The target is a cadherin-like beta sandwich domain-containing protein from Eubacteriales.

Target sequence: MCWYGGKLISGSQLTGLAIGALALNPSFNPDVLSYTAETSNKSNVIKATTDDDVSVDVTLTNANHSNTPVTNGAAVTWSAGENVLTFTVKAENAAVTTYTVTVNKS

Starting nanobody, numbered sequentially along the chain: QLQLVESGGGLVQAGGSMRLSCAASGTIILVVIGWHRQAPGKQRELVAKILLKTEYYDDSVKGRFTISRDNTKNTVYLQMNSLKVEDTAVYYCAALGAGTTEFAYWGQGTQVTVSS

A model of the two together, with the target as the first chain:
Amino acid sequence: MCWYGGKLISGSQLTGLAIGALALNPSFNPDVLSYTAETSNKSNVIKATTDDDVSVDVTLTNANHSNTPVTNGAAVTWSAGENVLTFTVKAENAAVTTYTVTVNKS
Amino acid sequence: QLQLVESGGGLVQAGGSMRLSCAASGTIILVVIGWHRQAPGKQRELVAKILLKTEYYDDSVKGRFTISRDNTKNTVYLQMNSLKVEDTAVYYCAALGAGTTEFAYWGQGTQVTVSS
């Protein structure tokens, strides 16, 4: 939280992060920017939560897709091996924080 | 625009080995890089691709070719062993385009000629 344009605004952080029911390593903490998860599922729903004045864009990179937009709250289909989700979080004052989750699909 | 420059091609006898290098103008950490080849009169075909630790190989090169990367040098390598005359081609390094399933950034190519 900081003042901008004469009002209090949120920082560029997630308040929640879930990849279906997968365990994140480490467990979600807004100050931690990099995570891994393991799955044998074909897909999982991804959900990133922010304050109302903060936006998040999500992209997927794996062996078949580069920096491909995905919808927050939608299911993502995994490719075998590494799948990197990148969450770009933007505060109203243009501050940006990037979170990553590497989902290893077996 | 990411720029890619191939090197390491040349003439080699069948059964020999050669290593190609692909130097990138920027970070390749989250970039899918592929080696492609085009023989005279043929369409360009994917030979191998890599993202992080995930590697893919065309069946025609499995067990003979190895793709690898050095993130500190922004460089991808193709180690080619047990070369066959059929491996003769121009080899191209390419990067997958953002938001697509297609390779969009291409190097100029390096010639590999395998003599019998």

All structures and outcomes here are computed predictions, untested by experiment.

## Candidate 1

In the L96->Y variant, predicted recognition of the target is far poorer than in the starting design. Binder L96, in CDR3, rests against target loop residues H65 and S66. With tyrosine there, the model finds no reliable binding arrangement, possibly because the rigid ring fits the loop less well than leucine.

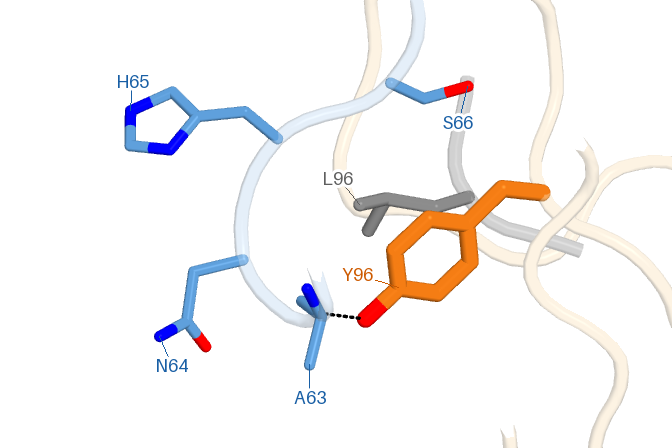
L96->Y near target A63, N64, H65 and S66, with the old side chain gray, the new one orange and target residues blue. These views use one predicted model apiece and draw its polar contacts as dashes; only those that persist from model to model count as bonds in the text.

## Candidate 2

With the starting design as the baseline, L30->I/L51->I sharply lowers predicted affinity. Binder L30 in CDR1 touches target V84, while L51 in CDR2 lies against target T61, N62 and A63. The variant cannot be placed with confidence. Isoleucine is as large as leucine but branches nearer the backbone, so shape may matter at one or both positions.

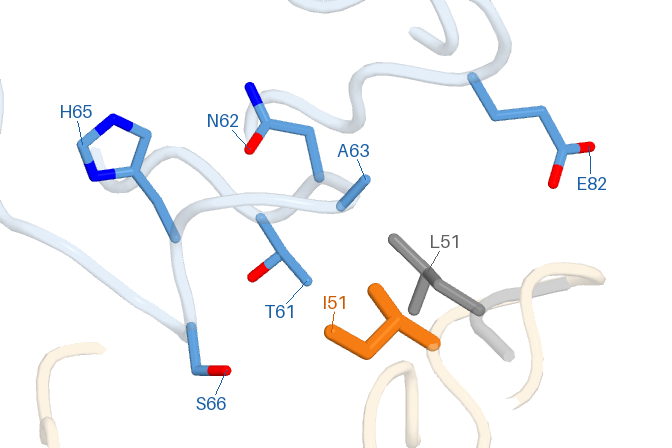
L51->I beside target T61, N62, A63 and E82.

## Candidate 3

By the model's reckoning, K53->Y/L96->G is a much weaker binder than the starting design. In CDR2, binder K53 leans on target E82 and hydrogen-bonds to it through its own backbone. Glycine at binder position 96 removes the side chain that meets target H65 and S66. No dependable complex emerges, and either swap could be responsible.

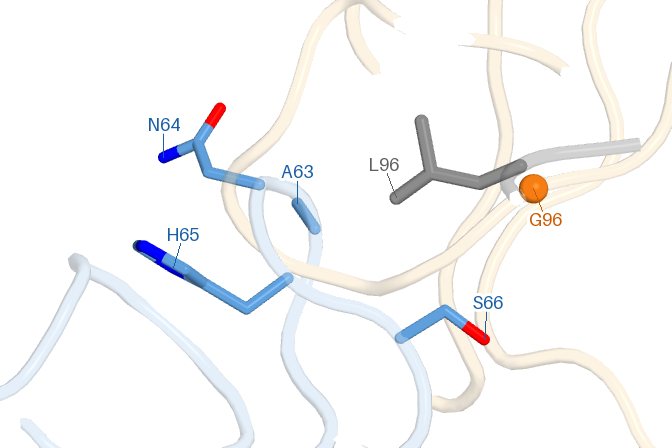
L96->G, overlaid on the earlier design's pose, near target A63 to S66.

## Candidate 4

For L30->S/K49->V, we expect binding to be far weaker than the starting design's. Binder K49, in CDR2, hydrogen-bonds to target N64 and the backbone of A63, which a valine side chain cannot do. Serine at binder position 30 offers target V84 less nonpolar surface than leucine. Either loss might explain why the variant has no clear placement.

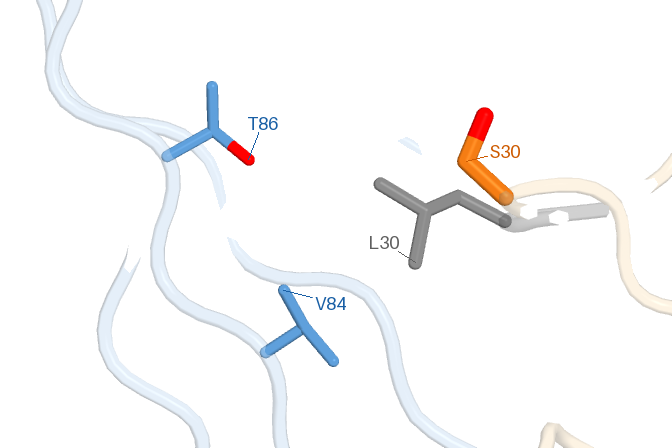
L30->S, overlaid on the earlier design's pose, near target V84 and T86.

## Candidate 5

In the V32->P variant, predicted recognition of the target is better than in the starting design. Binder V32, in CDR1, touches only target A63, whereas proline also reaches T61 and S66. Elsewhere, binder T101 comes to rest on target H65. The compact ring probably suits this junction of strand and loop, and may also stiffen CDR1. The swap is carried forward.

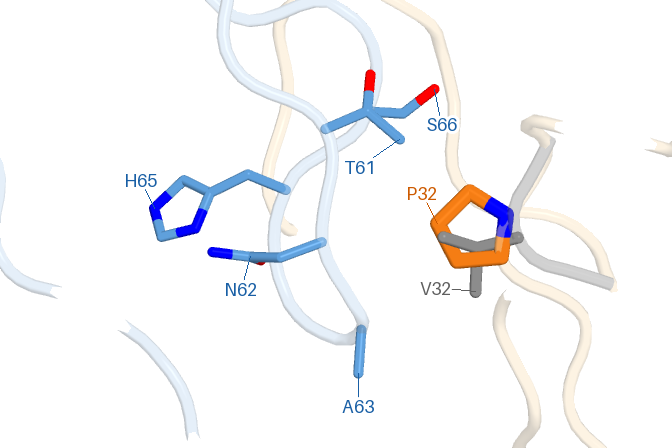
V32->P among target T61, N62, A63, H65 and S66.

## Candidate 6

Relative to the best design so far, L51->K/L96->Y greatly lowers modelled affinity. Binder L51 covers target T61 to A63, and binder L96 now lies against target N64 and H65. The variant yields no trustworthy arrangement. Burying a charge at position 51 may be costly, but the tyrosine, already unfavorable alone, could suffice.

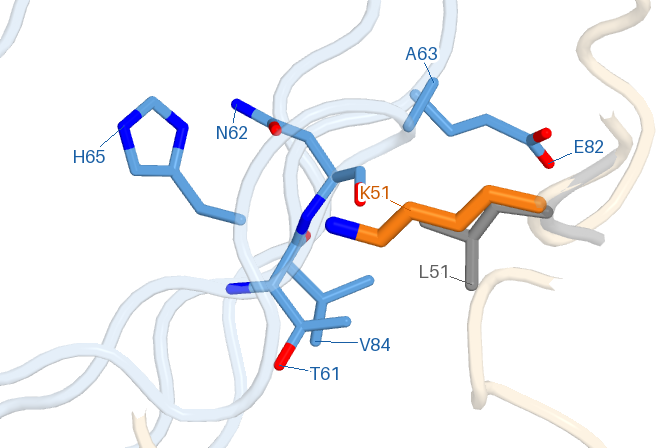
L51->K, overlaid on the earlier design's pose, near target T61 to A63, E82 and V84.

## Candidate 7

The model rates L96->W/G97->L a far weaker binder than the best design so far. In CDR3, binder L96 meets target N64 and H65, while G97 only grazes target S66. The model cannot settle on a complex once both are enlarged. Crowding against the target loop is plausible, as is the loss of glycine's backbone freedom.

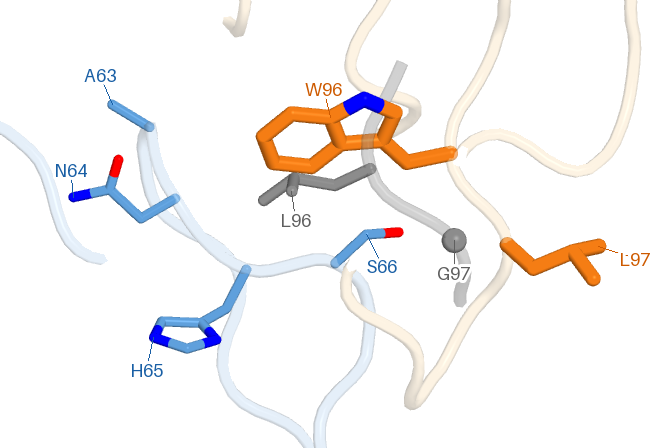
L96->W/G97->L beside target A63, N64, H65 and S66.

## Candidate 8

For L96->N, expected binding is much weaker than that of the best design so far. Asparagine is close to leucine in size but polar, and no reliable interface replaces leucine's contact with target N64 and H65. Together with the tyrosine result, this suggests that the position needs both leucine's shape and its nonpolar surface.

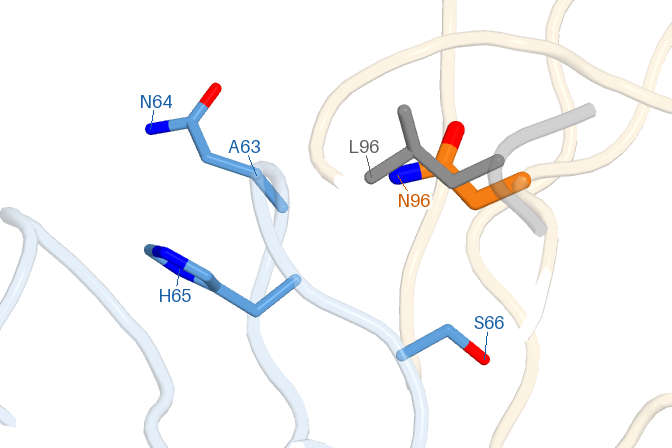
L96->N next to target A63, N64, H65 and S66.

## Candidate 9

In the Y56->G/A98->N variant, computed recognition is better than in the best design so far. Binder A98, in CDR3, merely brushes target S66 and N67. Asparagine, whose amide can donate and accept hydrogen bonds, bonds to both and lies against N67. Binder position 56, in CDR2, makes no lasting contact before or after. The contacts point to N98, although the paired swaps leave the credit uncertain. Both are carried forward.

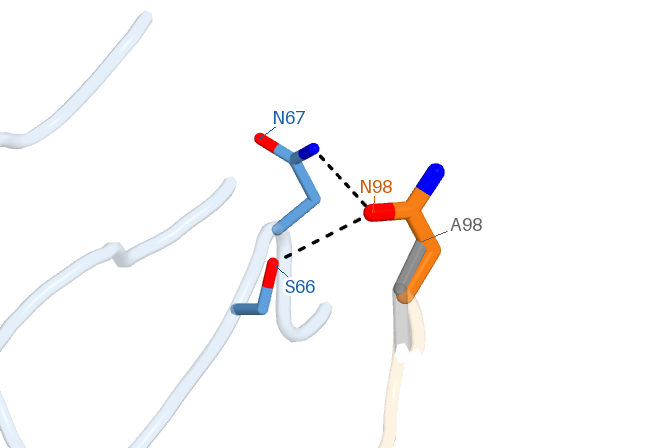
A98->N beside target S66 and N67.

## Candidate 10

Against the best design so far, P32->L steeply lowers predicted affinity. Binder P32 nestles against target T61, A63 and S66, whereas the leucine variant has no well-defined position on the target. Since valine is accommodated here and proline does better, the longer leucine probably exceeds the available room.

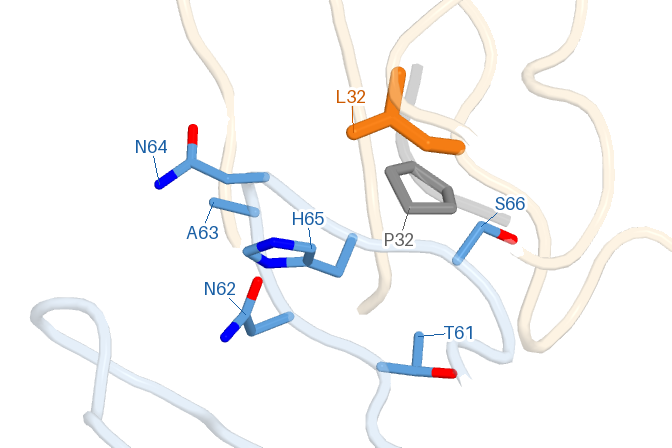
P32->L alongside target T61 through S66.

## Candidate 11

By the model's estimate, L52->V is a much weaker binder than the best design so far. Binder L52, in CDR2, lies against target strand residue E82, and with valine no convincing complex forms. The shorter side chain may fail to reach the nonpolar stem of the glutamate, though that contact hardly explains so large a drop.

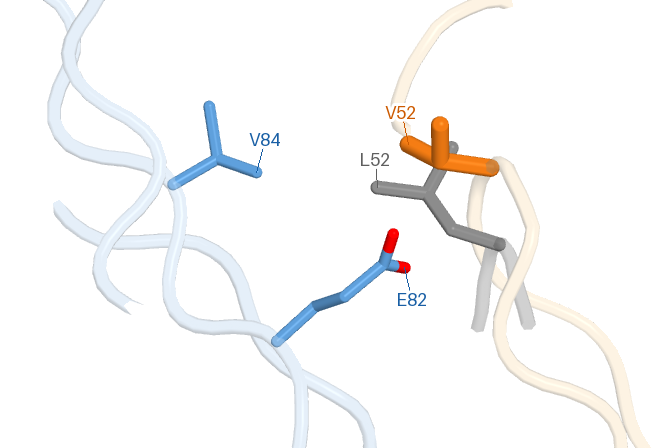
L52->V near target E82 and V84.

## Candidate 12

For G99->S, we expect binding on par with the best design so far. Binder G99, in CDR3, forms a backbone-to-backbone hydrogen bond with target S66. Serine preserves it and adds a bond to the backbone of target N67, a gain perhaps offset by the cost of taking the hydroxyl out of water. Glycine is retained.

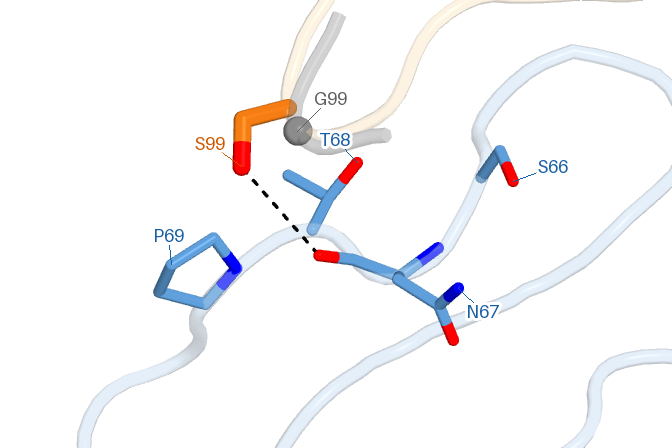
G99->S beside target S66, N67, T68 and P69.

## Candidate 13

In the G99->Y variant, modelled recognition is poorer than in the best design so far. The backbone bond to target S66 survives, and the ring adds contact with target N67 and P69, so the contacts do not explain the decline. A bulky residue may strain CDR3 where a small one does not.

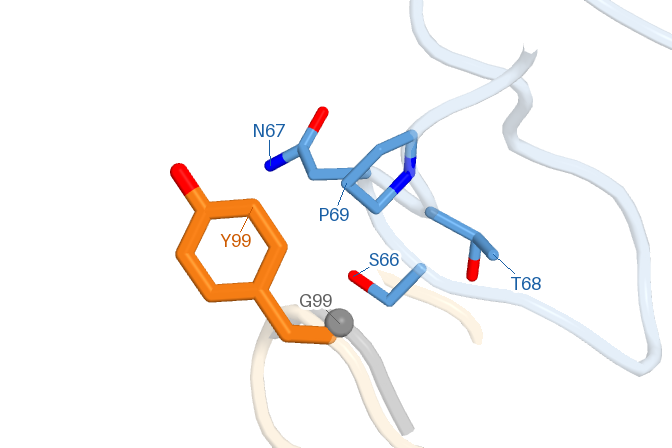
G99->Y beside target S66, N67, T68 and P69.

## Candidate 14

With the best design so far as the baseline, G56->E/T101->S raises predicted affinity. Binder G56 has no persistent contact, while glutamate skims target A63, N64 and A80. In CDR3, binder T101 rests on target H65, while serine only brushes N64 and H65.

Binder T100 gains a backbone-to-backbone hydrogen bond with target S66, and binder N98 loses its bond to that residue. The benefit may therefore come from a resettling of CDR3, but it cannot be assigned to either swap. Both are carried forward.

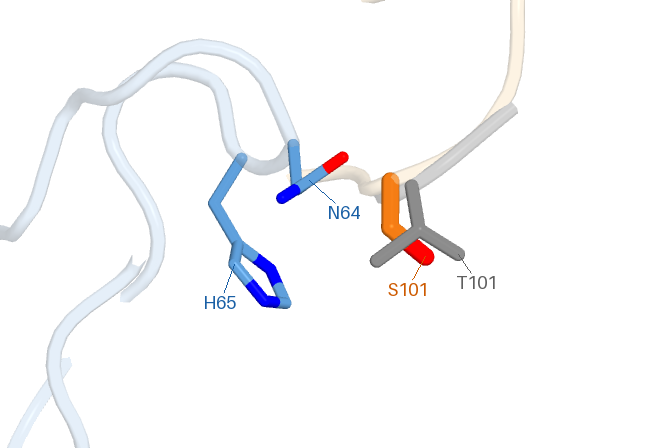
T101->S near target N64 and H65.

## Candidate 15

The model judges P32->V/S101->T a weaker binder than the best design so far. Valine keeps target A63 but gives up T61 and S66, while threonine again leans on target H65. Binder L30, K49 and N98 regain, respectively, contact with target V84, a bond to the A63 backbone and a bond to S66. Binder T54 loses target G81, and binder T100 loses its backbone bond to S66. The losses apparently outweigh the gains.

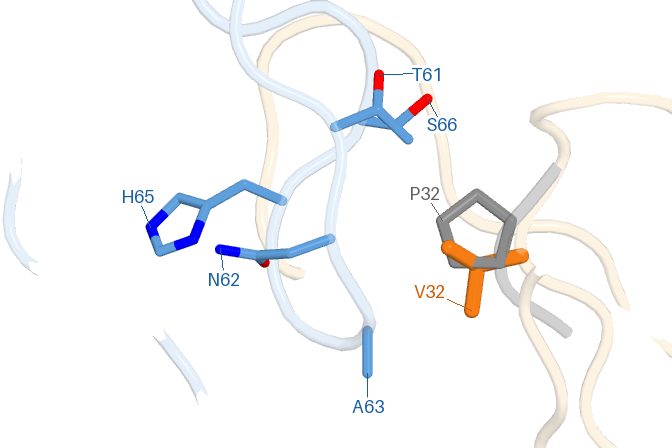
P32->V among target T61, N62, A63, H65 and S66.

## Candidate 16

For V31->S/P32->V, expected binding is weaker than that of the best design so far. Binder position 31, in CDR1, has no steady contact with either residue, and V32 again reaches only target A63. Binder L30 and K49 recover the same contacts as in candidate 15, and T54 parts from target G81. Losing proline is the likely cause, given candidate 5, although an indirect effect of S31 remains possible.

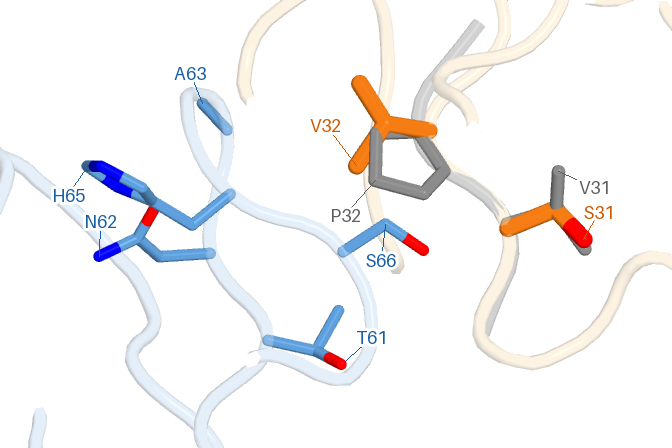
V31->S/P32->V near target T61, N62, A63, H65 and S66.

## Candidate 17

In the L51->G/K53->Y variant, predicted recognition is far poorer than in the best design so far. Glycine strips away the binder side chain covering target T61 to A63 and may loosen CDR2. Tyrosine could in principle keep the backbone bond from binder position 53 to target E82, but the complex is too uncertain to tell, and the two effects cannot be separated.

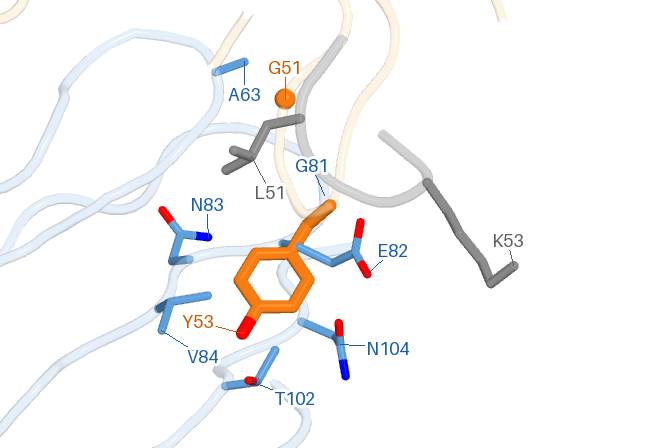
L51->G/K53->Y, overlaid on the earlier design's pose, near target A63 and G81 to V84.

## Candidate 18

Compared with the best design so far, P32->Y/G97->Q greatly lowers computed affinity. A large ring replaces the binder proline that fits against target T61, A63 and S66, and a long polar side chain replaces the glycine skirting target S66. No credible binding geometry results, which may reflect crowding at either position.

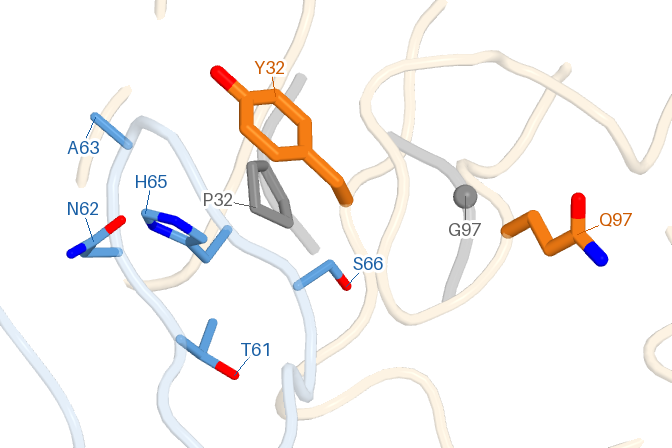
P32->Y/G97->Q beside target T61, N62, A63, H65 and S66.

## Candidate 19

By the model's reckoning, L51->F/L96->K is a far weaker binder than the best design so far. Binder F51 keeps leucine's contacts with target T61 to A63 and extends to E82 and V84. Binder K96 touches target N64 and bonds to its backbone, but abandons H65 and S66. Target S66 also exchanges its backbone bond with binder T100 for a bond with N98. Poorer coverage of the loop may outweigh the added contacts, though phenylalanine could also be at fault.

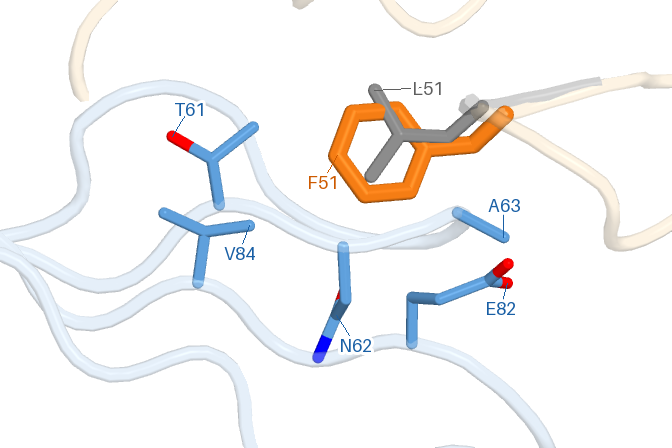
L51->F among target T61, N62, A63, E82 and V84.

## Overall design and target preferences

The best design overall is candidate 14, which differs from the start by V32->P/Y56->E/A98->N/T101->S. It is predicted to bind far better than the start, with moderate confidence in the modelled interface.

Final sequence: QLQLVESGGGLVQAGGSMRLSCAASGTIILVPIGWHRQAPGKQRELVAKILLKTEEYDDSVKGRFTISRDNTKNTVYLQMNSLKVEDTAVYYCAALGNGTSEFAYWGQGTQVTVSS

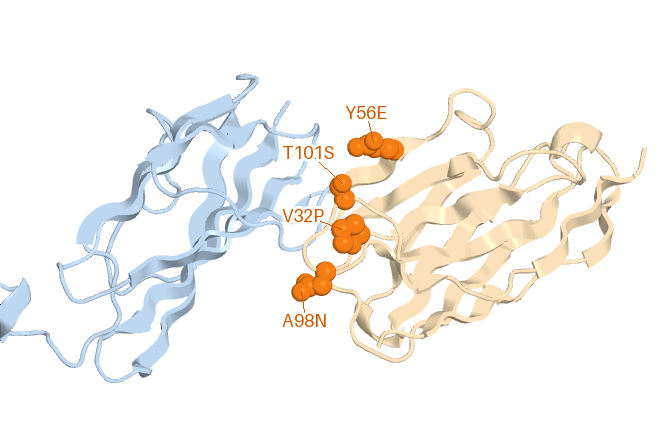
The whole final complex, with the target pale blue, the binder pale orange and side chains that differ from the start as orange spheres.

The predictions favor a close nonpolar fit around target T61 to S66. At binder position 32, proline is preferred to valine, and leucine is strongly disfavored. Binder position 96 favors leucine against target N64 to S66. Binder L51, over target T61 to A63, also appears worth keeping, although it is only ever changed alongside another residue. At target E82, the model prefers binder L52 to the shorter valine.

Polar contacts surround this core. Binder K49 hydrogen-bonds to target N64, and binder T54 and the K53 backbone hold target E82. In CDR3, the amide side chain of binder N98 suits target N67, while the backbones of binder G99 and T100 pair with target S66. Binder E56 and S101 are favored as a pair, despite touching the target only lightly.

The predictions argue against aromatic or polar replacements for binder L96, and against bulk at positions 32 and 99, the latter accepting glycine or serine. Bulk at position 97 is also suspect, though never examined alone. Extra contacts do not by themselves improve predicted binding, which seems to depend more on side chains sized to fit the target loop.